# Building a binder against a viral head fiber protein, one trial at a time

The target is the head fiber trimeric protein of a Kehishuvirus, and the sequence used here may be only one domain of it. The binder is a 63-residue minibinder. Every structure and every effect on binding below is an estimate computed from predicted models; nothing was measured in a laboratory.

Target sequence: MKTLRTLKISPNAPDINSVWLYKGTMKYFNNGEWETIGGESEPYVLPAATTSTIGGVKKATNVGNLATGAELATVVTKVNAILSALKVADIMVEDAN

Starting binder sequence: SLARRNATRIFSALQNGSEDTLTLTLNELKDLAIAARRFVKANGLDKYESVARSFETRVKMEQ

Modelled complex:
Amino acid sequence: MKTLRTLKISPNAPDINSVWLYKGTMKYFNNGEWETIGGESEPYVLPAATTSTIGGVKKATNVGNLATGAELATVVTKVNAILSALKVADIMVEDAN
Amino acid sequence: SLARRNATRIFSALQNGSEDTLTLTLNELKDLAIAARRFVKANGLDKYESVARSFETRVKMEQ
Repeated sequence: MKTLRTLKISPNAPDINSVWLYKGTMKYFNNGEWETIGGESEPYVLPAATTSTIGGVKKATNVGNLATGAELATVVTKVNAILSALKVADIMVEDAN
Repeated sequence: SLARRNATRIFSALQNGSEDTLTLTLNELKDLAIAARRFVKANGLDKYESVARSFETRVKMEQ
């Protein structure tokens, strides 16, 4: 019966050549076990963002807040720390060598 | 149609806790996969939506 497919709706597992329907699941016998059909598919993996495509990004590491009244040199250092955190997290492209 | 009758038969048995056995050709299984999705949607049987999708997967396993 190479063109026939048997579906069994039962609380009891049928013969191993049948597809088993019970409650909200459909199973088939594979490699010595009843496996759920369509239960677990590969998880969607969000593609990483690129400069030309939208995608997922990681959190950057913390860069501490700037103090009130900070000197210009301190502001420059803080800006560079922010840029570094963004590049390390792969949110911003690295500098060219 | 046969596909609609098969879908009604299957989901009635699942809802009632009844037992049943159907033997289908591949073409009947393909048609049933379509009818099952329609039946679940038309009748608001959200808890059986995964079963309807599993018919599609079962058809793909034949390919």

The starting design meets the target with three elements. Its short strand, residues 20 to 23, lies along the target strand that contains Leu7 and Ile9, pairing through backbone hydrogen bonds. Helix 1 places Ile10, Ala13 and Leu14 against the target's Ile9, with Leu14 also reaching Leu21 and Tyr22. Helix 3 covers a surface that includes the target's Val19, Met26 and Ile37. There Phe55 packs on Leu7 and Met26, while Ser54 packs on Met26 and hydrogen-bonds to the backbone of Ile37. Glu62 forms a salt bridge with the target's Arg5, but the binder's own Arg58 sits close to that same positive charge.

Each trial was compared with the parent sequence, meaning the best design so far.

## Trial 1: D20W/L22W

The D20W/L22W variant of the binder was predicted to lose affinity, so the parent sequence stayed as it was. Both replacements fall in the binder's strand, where Asp20 and Leu22 pair backbone to backbone with the target's Ile9 and Leu7. The model gave no reliable placement for the variant, so its new contacts cannot be read. Two bulky tryptophans may simply be hard to fit into so short a strand.

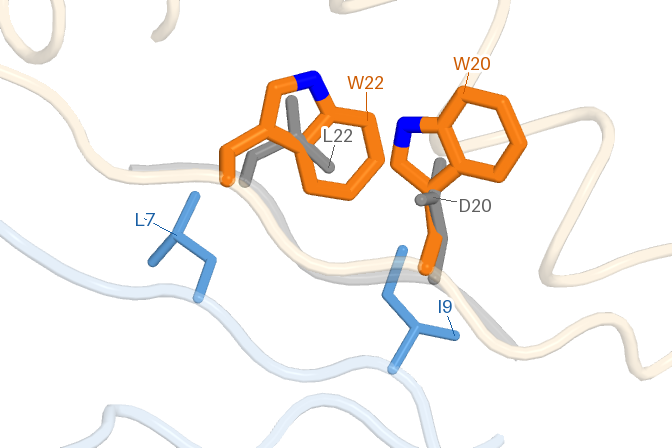
D20W and L22W laid onto the earlier design's pose, with the target's Leu7 and Ile9 (old side chains gray, new ones orange, target residues blue). The close-ups each come from a single predicted structure, whose polar contacts are dashed; only those that persist from model to model count as bonds in the text.

## Trial 2: A13S/D20Y/L22I/S54F

A13S/D20Y/L22I/S54F was probably a much worse binder by prediction, and none of it was carried forward. Ala13 and Asp20 had packed on the target's Ile9, Leu22 had paired with Leu7, and Ser54 had touched Met26 and hydrogen-bonded to the backbone of Ile37. The variant's pose was too uncertain to show what replaced these contacts. Phenylalanine's bulk in place of the small Ser54 is one possible problem, but four simultaneous changes cannot be separated.

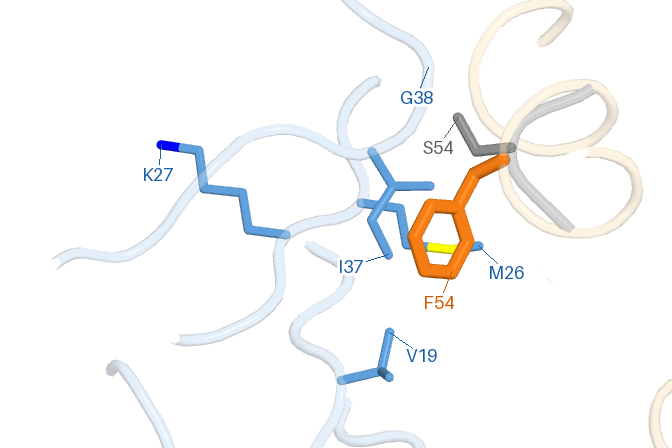
S54F laid onto the earlier design's pose, with the target's Val19, Met26, Lys27, Ile37 and Gly38.

## Trial 3: L22F/Y48W

For L22F/Y48W, the predicted consequence for complex formation was a loss, and the parent sequence was kept. Leu22 contributes a backbone pairing with the target's Leu7, while Tyr48, in a loop, only grazes Lys23. Neither new side chain could be placed with confidence. The contacts therefore do not explain the result, nor say which replacement mattered more.

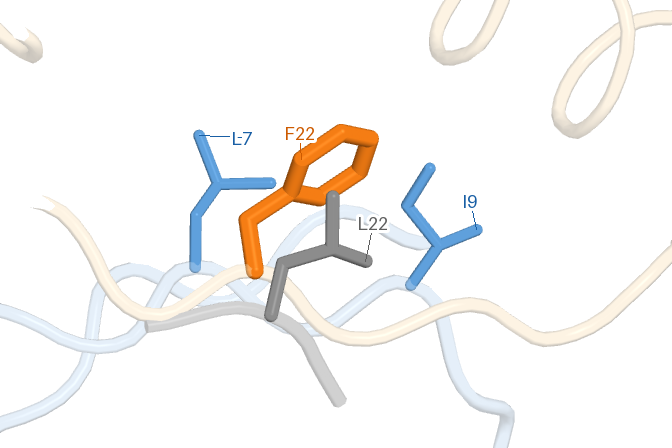
L22F in the binder's strand, with the target's Leu7 and Ile9.

## Trial 4: D20M/L22V/S54I/R58W

The D20M/L22V/S54I/R58W variant should bind the target about as well as the parent sequence, according to the prediction, so the parent was retained. Met20 and Val22 preserved the strand pairing. Ile54 lost the hydrogen bond to the backbone of Ile37 but packed on both Met26 and Ile37. Trp58 replaced a positive charge near the target's Arg5 with a broad aromatic surface against Arg5, Leu7, Val19 and Met26. Elsewhere, Ala13 lost its packing on Ile9 and Ser50 its hydrogen bond to the backbone of Gly24, which may have offset the new contacts.

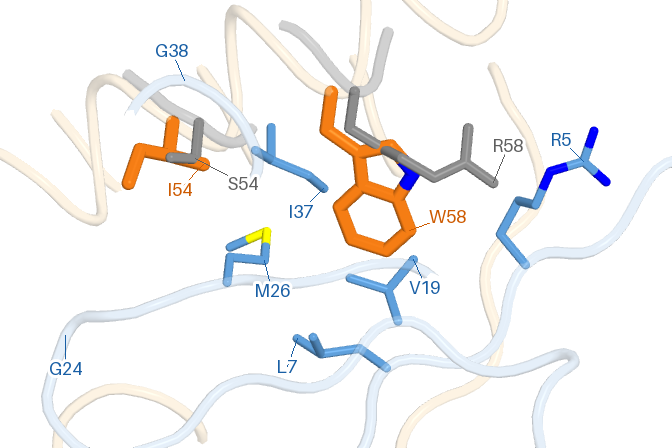
S54I and R58W on helix 3, with the target's Arg5, Leu7, Val19, Gly24, Met26, Ile37 and Gly38.

## Trial 5: L14M/E19N/T21Y/T23Y

The L14M/E19N/T21Y/T23Y variant was predicted to lose a large amount of affinity, and the parent sequence stood. Before the change, Leu14 packed on the target's Ile9, Leu21 and Tyr22, Glu19 on Ser10 and Pro11, and Thr21 on Lys8. Thr23 packed on Leu4 and hydrogen-bonded to Thr6. No dependable new pose emerged. Replacing two small threonines with large tyrosines may have crowded the strand, though the other two changes could share the blame.

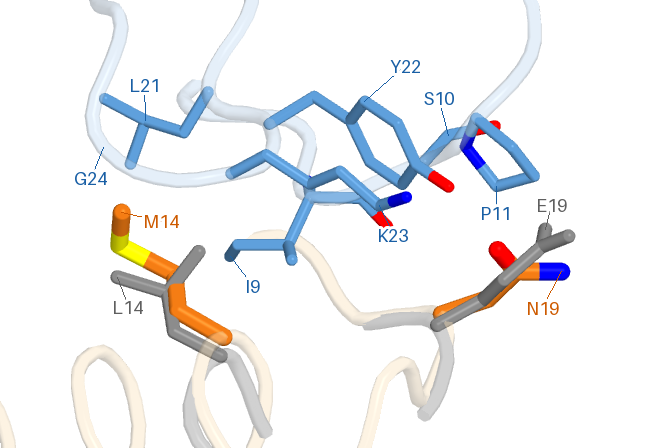
L14M and E19N, with the target's Ile9, Ser10, Pro11, Leu21, Tyr22, Lys23 and Gly24.

## Trial 6: L14K/E19D/L22I/E62V

L14K/E19D/L22I/E62V was probably a far worse binder, in the model's estimate, and was not adopted. Leu14 had packed on the target's Ile9, Leu21 and Tyr22, and Glu62 had made a salt bridge with Arg5. Glu19 had packed on Ser10 and Pro11, and Leu22 had paired with Leu7. The new arrangement could not be modelled reliably. A plausible contributor is Lys14, which puts a charge where an oily side chain had met largely apolar neighbors.

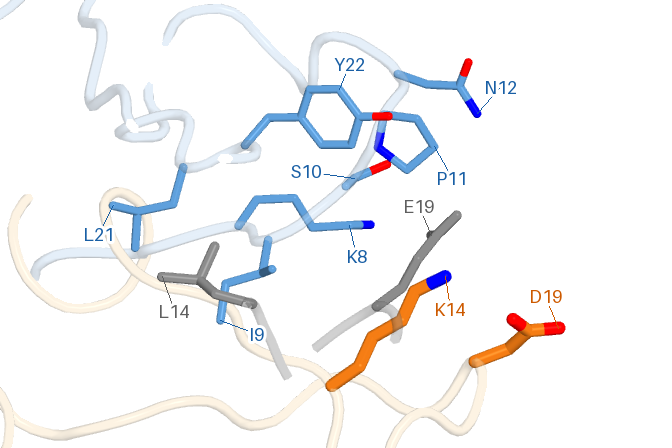
L14K and E19D laid onto the earlier design's pose, with the target's Lys8, Ile9, Ser10, Pro11, Asn12, Leu21 and Tyr22.

## Trial 7: S18G/R58W

For S18G/R58W, the predicted consequence for complex formation was a large gain, and both replacements entered the parent sequence. Position 18, in a loop, made only slight contact with the target's Ile9 before and after. At position 58, arginine had packed on Val19 with its charge near Arg5; tryptophan packed on Leu4, Leu7, Val19 and Met26. Exchanging a repelled charge for an apolar surface probably helped. Still, Trp58 had brought no net gain in its earlier company, and the share due to Gly18 is unknown.

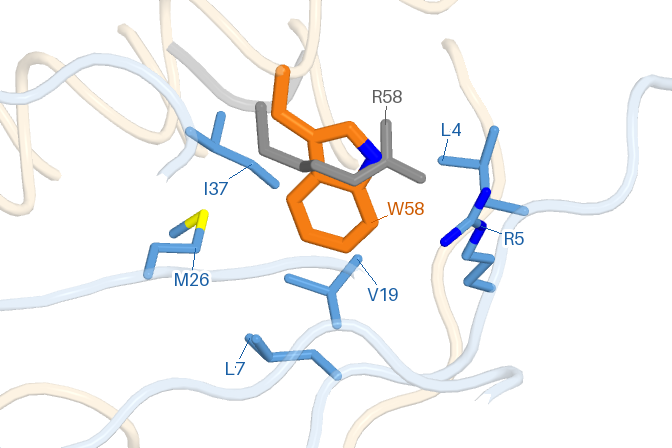
R58W on helix 3, with the target's Leu4, Arg5, Leu7, Val19, Met26 and Ile37.

## Trial 8: I10F/T21I/T25W/L26R

The I10F/T21I/T25W/L26R variant should bind the target far less tightly than the parent sequence, by prediction, and it was set aside. In the parent, Ile10 packed on the target's Leu7 and Ile9, Thr21 on Lys8, and Thr25 on Met1, while Leu26 lay at the fringe near Lys2 and Leu4. The variant's contacts could not be modelled with confidence. Arg26 may have been unwelcome because it brings a positive charge near Lys2.

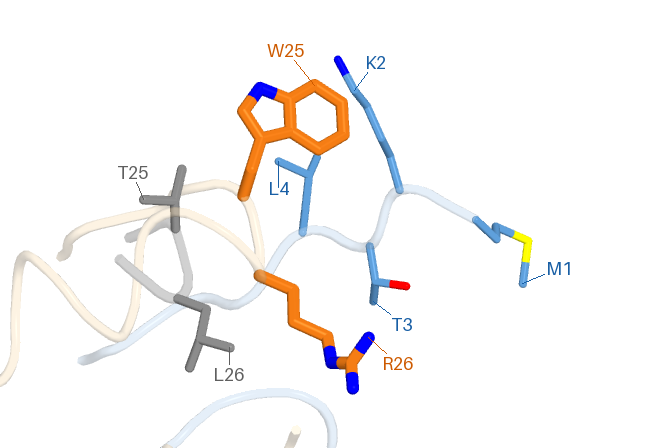
T25W and L26R, with the target's Met1, Lys2, Thr3 and Leu4.

## Trial 9: L26S/R53N/T57W/W58F

The L26S/R53N/T57W/W58F variant was predicted to lose affinity, leaving the parent sequence unchanged. Ser26 gained a backbone pairing with the target's Thr3, but Asn53 lost Arg53's packing on Pro43 and Tyr44. Trp57 kept Gly38 and gave up Ile37. Phe58 still packed on Val19 and Met26, adding Arg5 and Ile37 but losing Leu4 and Leu7. Helix 1 also suffered, as Ile10 lost its packing on Leu7 and Ile9, which may be part of the reason.

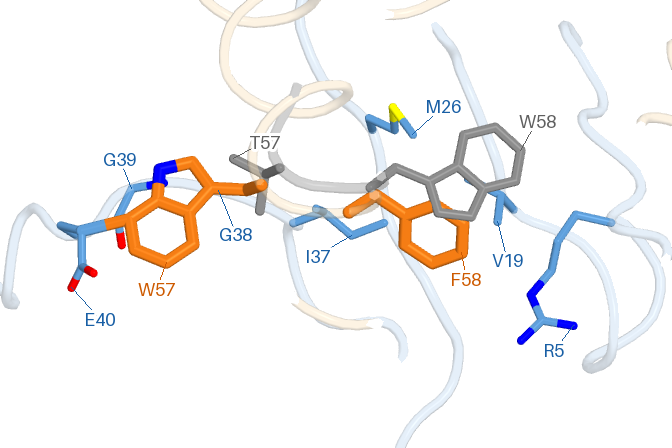
T57W and W58F on helix 3, with the target's Arg5, Val19, Met26, Ile37, Gly38, Gly39 and Glu40.

## Trial 10: D20Y/L24W/W58L/E62Q

D20Y/L24W/W58L/E62Q was probably a better binder, as modelled, and all four replacements joined the parent sequence. Tyr20 kept both the pairing and the packing at the target's Ile9. Trp24 went from slight contact with Leu4 to packing on Arg5 and Leu7, with its side chain hydrogen-bonding to the backbone of Leu4 and its own backbone to Arg5. Leu58 narrowed its contacts to Val19 and Ile37. Gln62 exchanged a salt bridge with Lys2 for side-chain hydrogen bonds to the backbone of Lys2 and Leu4. The clearest addition is Trp24's large surface, though no variant isolates its effect.

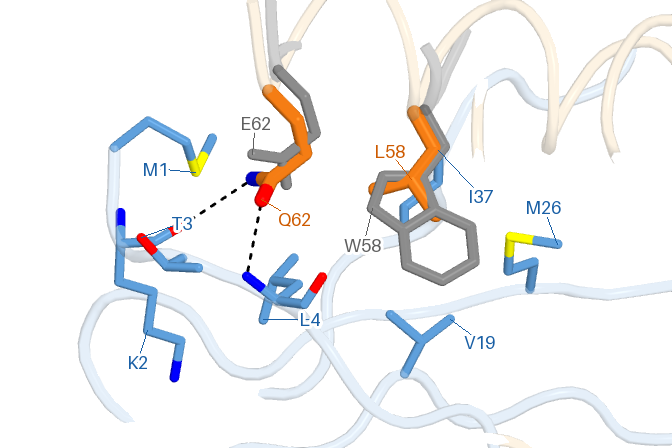
W58L and E62Q on helix 3, with the target's Met1, Lys2, Thr3, Leu4, Val19, Met26 and Ile37.

## Trial 11: Y48F/S50P/R53Y/L58I

For Y48F/S50P/R53Y/L58I, the predicted consequence for complex formation was a large loss, and the parent sequence remained. Phe48 gained packing on the target's Gly24, and Ile58 kept Val19 and Ile37 while adding Met26. Tyr53 packed on Tyr44 but lost Arg53's hydrogen bond to the backbone of Gly39. Pro50 made no lasting contact, whereas Ser50 had hydrogen-bonded to the backbone of Gly24. Proline's apolar side chain cannot replace that bond, a likely part of the loss.

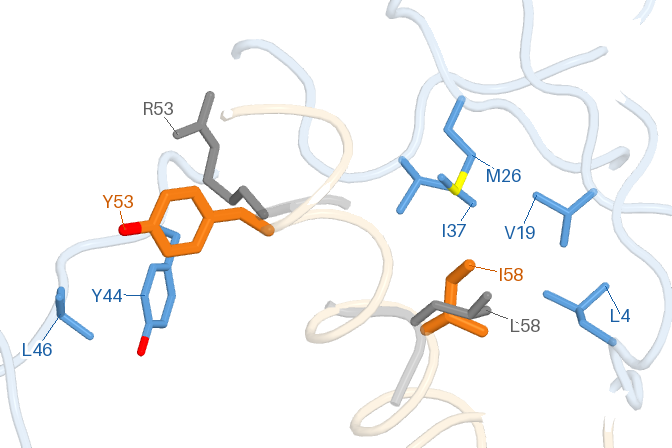
R53Y and L58I, with the old binder laid onto the new pose and the target's Leu4, Val19, Met26, Ile37, Tyr44 and Leu46.

## Trial 12: A13L/F55Q

The A13L/F55Q variant should bind the target much less tightly than the parent sequence, the prediction suggests, so neither replacement was kept. Leu13 still packed on the target's Ile9, and Gln55 still packed on Met26. Around them, Leu14 lost Ile9, Thr23 lost its hydrogen bond to Thr6, and Met61 lost Ile37. A polar glutamine is probably a poorer partner for Met26 than an aromatic ring, but the bulkier Leu13 may matter as well.

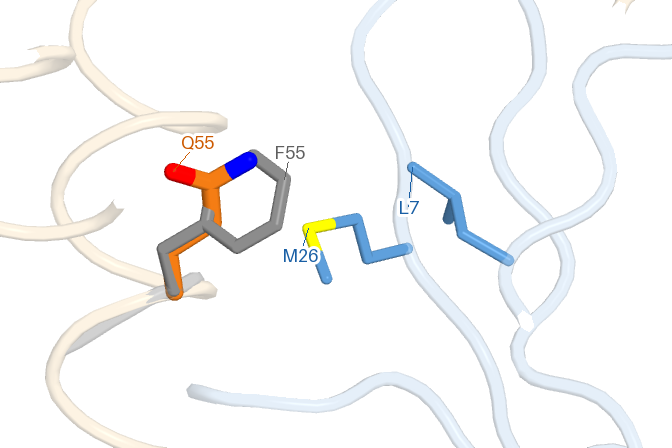
F55Q on helix 3, with the target's Leu7 and Met26.

## Trial 13: Y20D/W24L/F55L/L58R

The Y20D/W24L/F55L/L58R variant was predicted to lose much of its affinity, and the parent sequence was kept. Asp20 retained the backbone pairing with the target's Ile9 but not the packing. Leu24 kept only the backbone pairing with Arg5. Leu55 still packed on Met26, while Arg58 packed on Leu4, Val19 and Met26. Restoring a charge at position 58, among mostly apolar target residues, may be one cost among several.

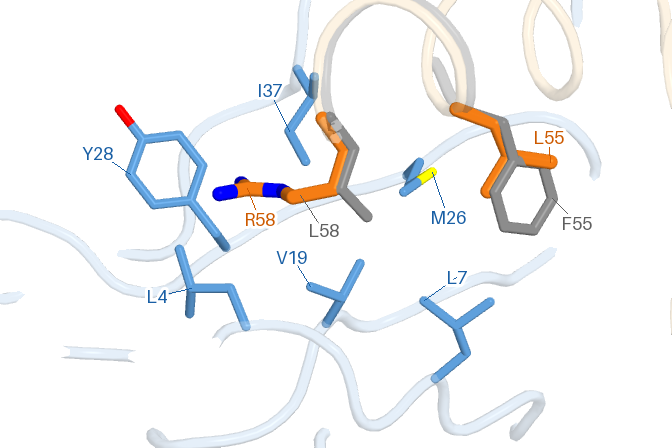
F55L and L58R, with the old binder laid onto the new pose and the target's Leu4, Leu7, Val19, Met26, Tyr28 and Ile37.

## Trial 14: W24L/R53K/S54D/T57K

W24L/R53K/S54D/T57K was probably a far worse binder in the computed ranking, and nothing was carried forward. Leu24 again held only the backbone pairing with the target's Arg5. Lys53 lost the hydrogen bond to the backbone of Gly39, Asp54 kept Met26 but lost both contacts with Ile37, and Lys57 kept Ile37 but lost Gly38. Losing Trp24's aromatic surface is a plausible contributor, although the helix 3 changes cannot be discounted.

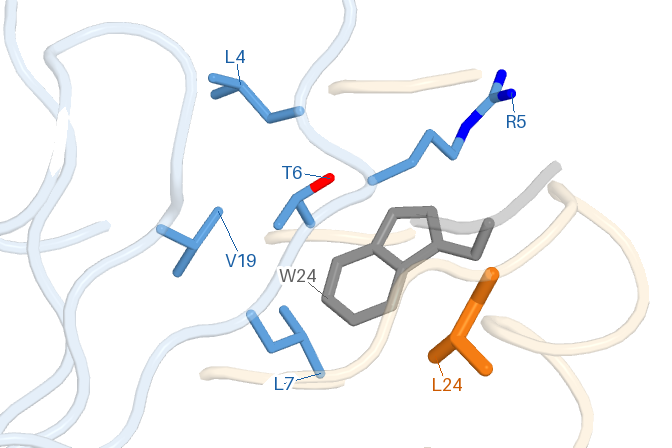
W24L at the end of the binder's strand, with the target's Leu4, Arg5, Thr6, Leu7 and Val19.

## Trial 15: R53K/F55I

For R53K/F55I, the predicted consequence for complex formation was a loss, so the parent sequence did not change. Lys53 made no stable contact where Arg53 had hydrogen-bonded to the backbone of the target's Gly39. Ile55 continued to pack on Met26, but Leu14 lost Ile9. The missing hydrogen bond may account for some of the decline, showing that a shared positive charge does not make lysine equivalent to arginine.

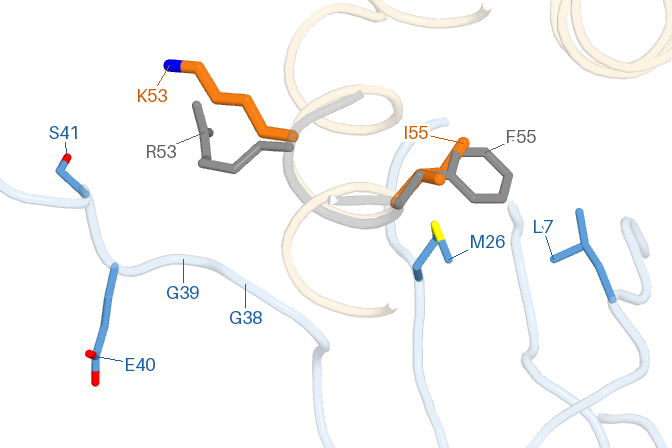
R53K and F55I on helix 3, with the target's Leu7, Met26, Gly38, Gly39, Glu40 and Ser41.

## Trial 16: L22F/R53Y

The L22F/R53Y variant should bind the target less tightly than the parent sequence, on the model's evidence, and was not adopted. Phe22 maintained the backbone pairing with the target's Leu7. Tyr53 packed on Gly38 but lost the hydrogen bond to the backbone of Gly39, and Leu14 lost its packing on Ile9. The lost hydrogen bond is again a reasonable suspect, with Phe22's bulk another possibility.

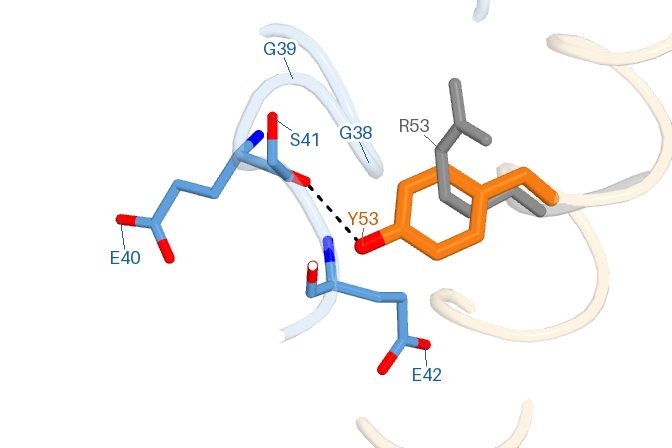
R53Y on helix 3, with the target's Gly38, Gly39, Glu40, Ser41 and Glu42.

## Trial 17: Y20A/L22D

The Y20A/L22D variant was predicted to lose affinity, and the parent sequence stayed in place. Both residues kept their backbone pairing, and Ala20 still packed on the target's Ile9, as Asp22 did on Leu7. Nearby, however, Leu14 lost Ile9, and Thr23 lost its packing on Arg5 and its hydrogen bond to Thr6. A charged aspartate beside the apolar Leu7 is probably unfavorable, even with the pairing intact.

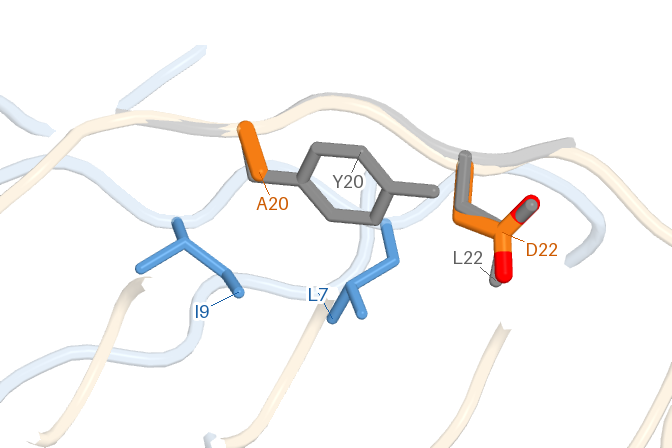
Y20A and L22D in the binder's strand, with the target's Leu7 and Ile9.

## The final design

The best design was the parent sequence set in trial 10. It differs from the start by S18G, D20Y, L24W, R58L and E62Q, and it is predicted to bind far more tightly than the starting design.

Final binder sequence: SLARRNATRIFSALQNGGEYTLTWTLNELKDLAIAARRFVKANGLDKYESVARSFETLVKMQQ

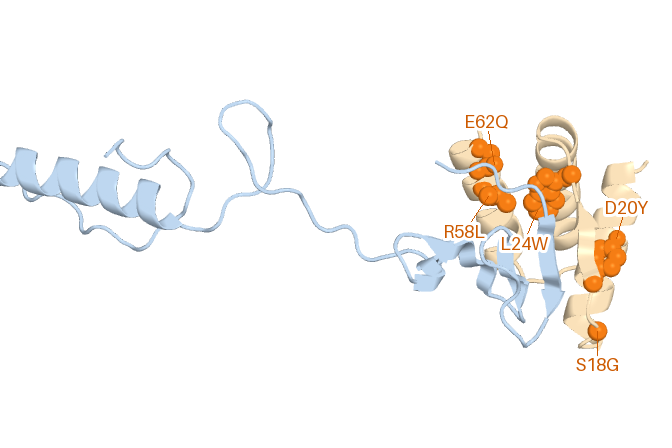
The whole final complex, with the target pale blue, the binder pale orange, and the side chains that differ from the start as orange spheres.

## What this target wants from a binder

The predictions favor a binder strand that pairs with the target around Leu7 and Ile9, but pairing alone is not enough: several weaker variants kept it. Position 20 suits tyrosine in the best design. Leucine at 22 was never bettered; valine was tolerated in one combination, while larger aromatics and aspartate appeared only in weaker variants. Position 24 favors tryptophan, which covers Arg5 and Leu7, and both variants that returned it to leucine fell far behind.

On helix 1, apolar Ile10 and Leu14 suit the surface around Ile9, and a lysine at 14 is best avoided. On helix 3, position 58 favors an apolar side chain facing Val19 and its neighbors. Leucine serves in the best design and tryptophan served before it, whereas arginine risks repulsion from Arg5. Phenylalanine at 55 is the safest choice against Met26, since glutamine, leucine and isoleucine all came with losses.

Polar contacts matter at the edges. Ser50, Arg53 and Gln62 reach the target's backbone, and every replacement tried at 53 accompanied a loss. Ser54 also makes such a bond, though isoleucine was tolerated there once. Most of these lessons come from combined replacements, so they are guides to what to test next, not settled rules.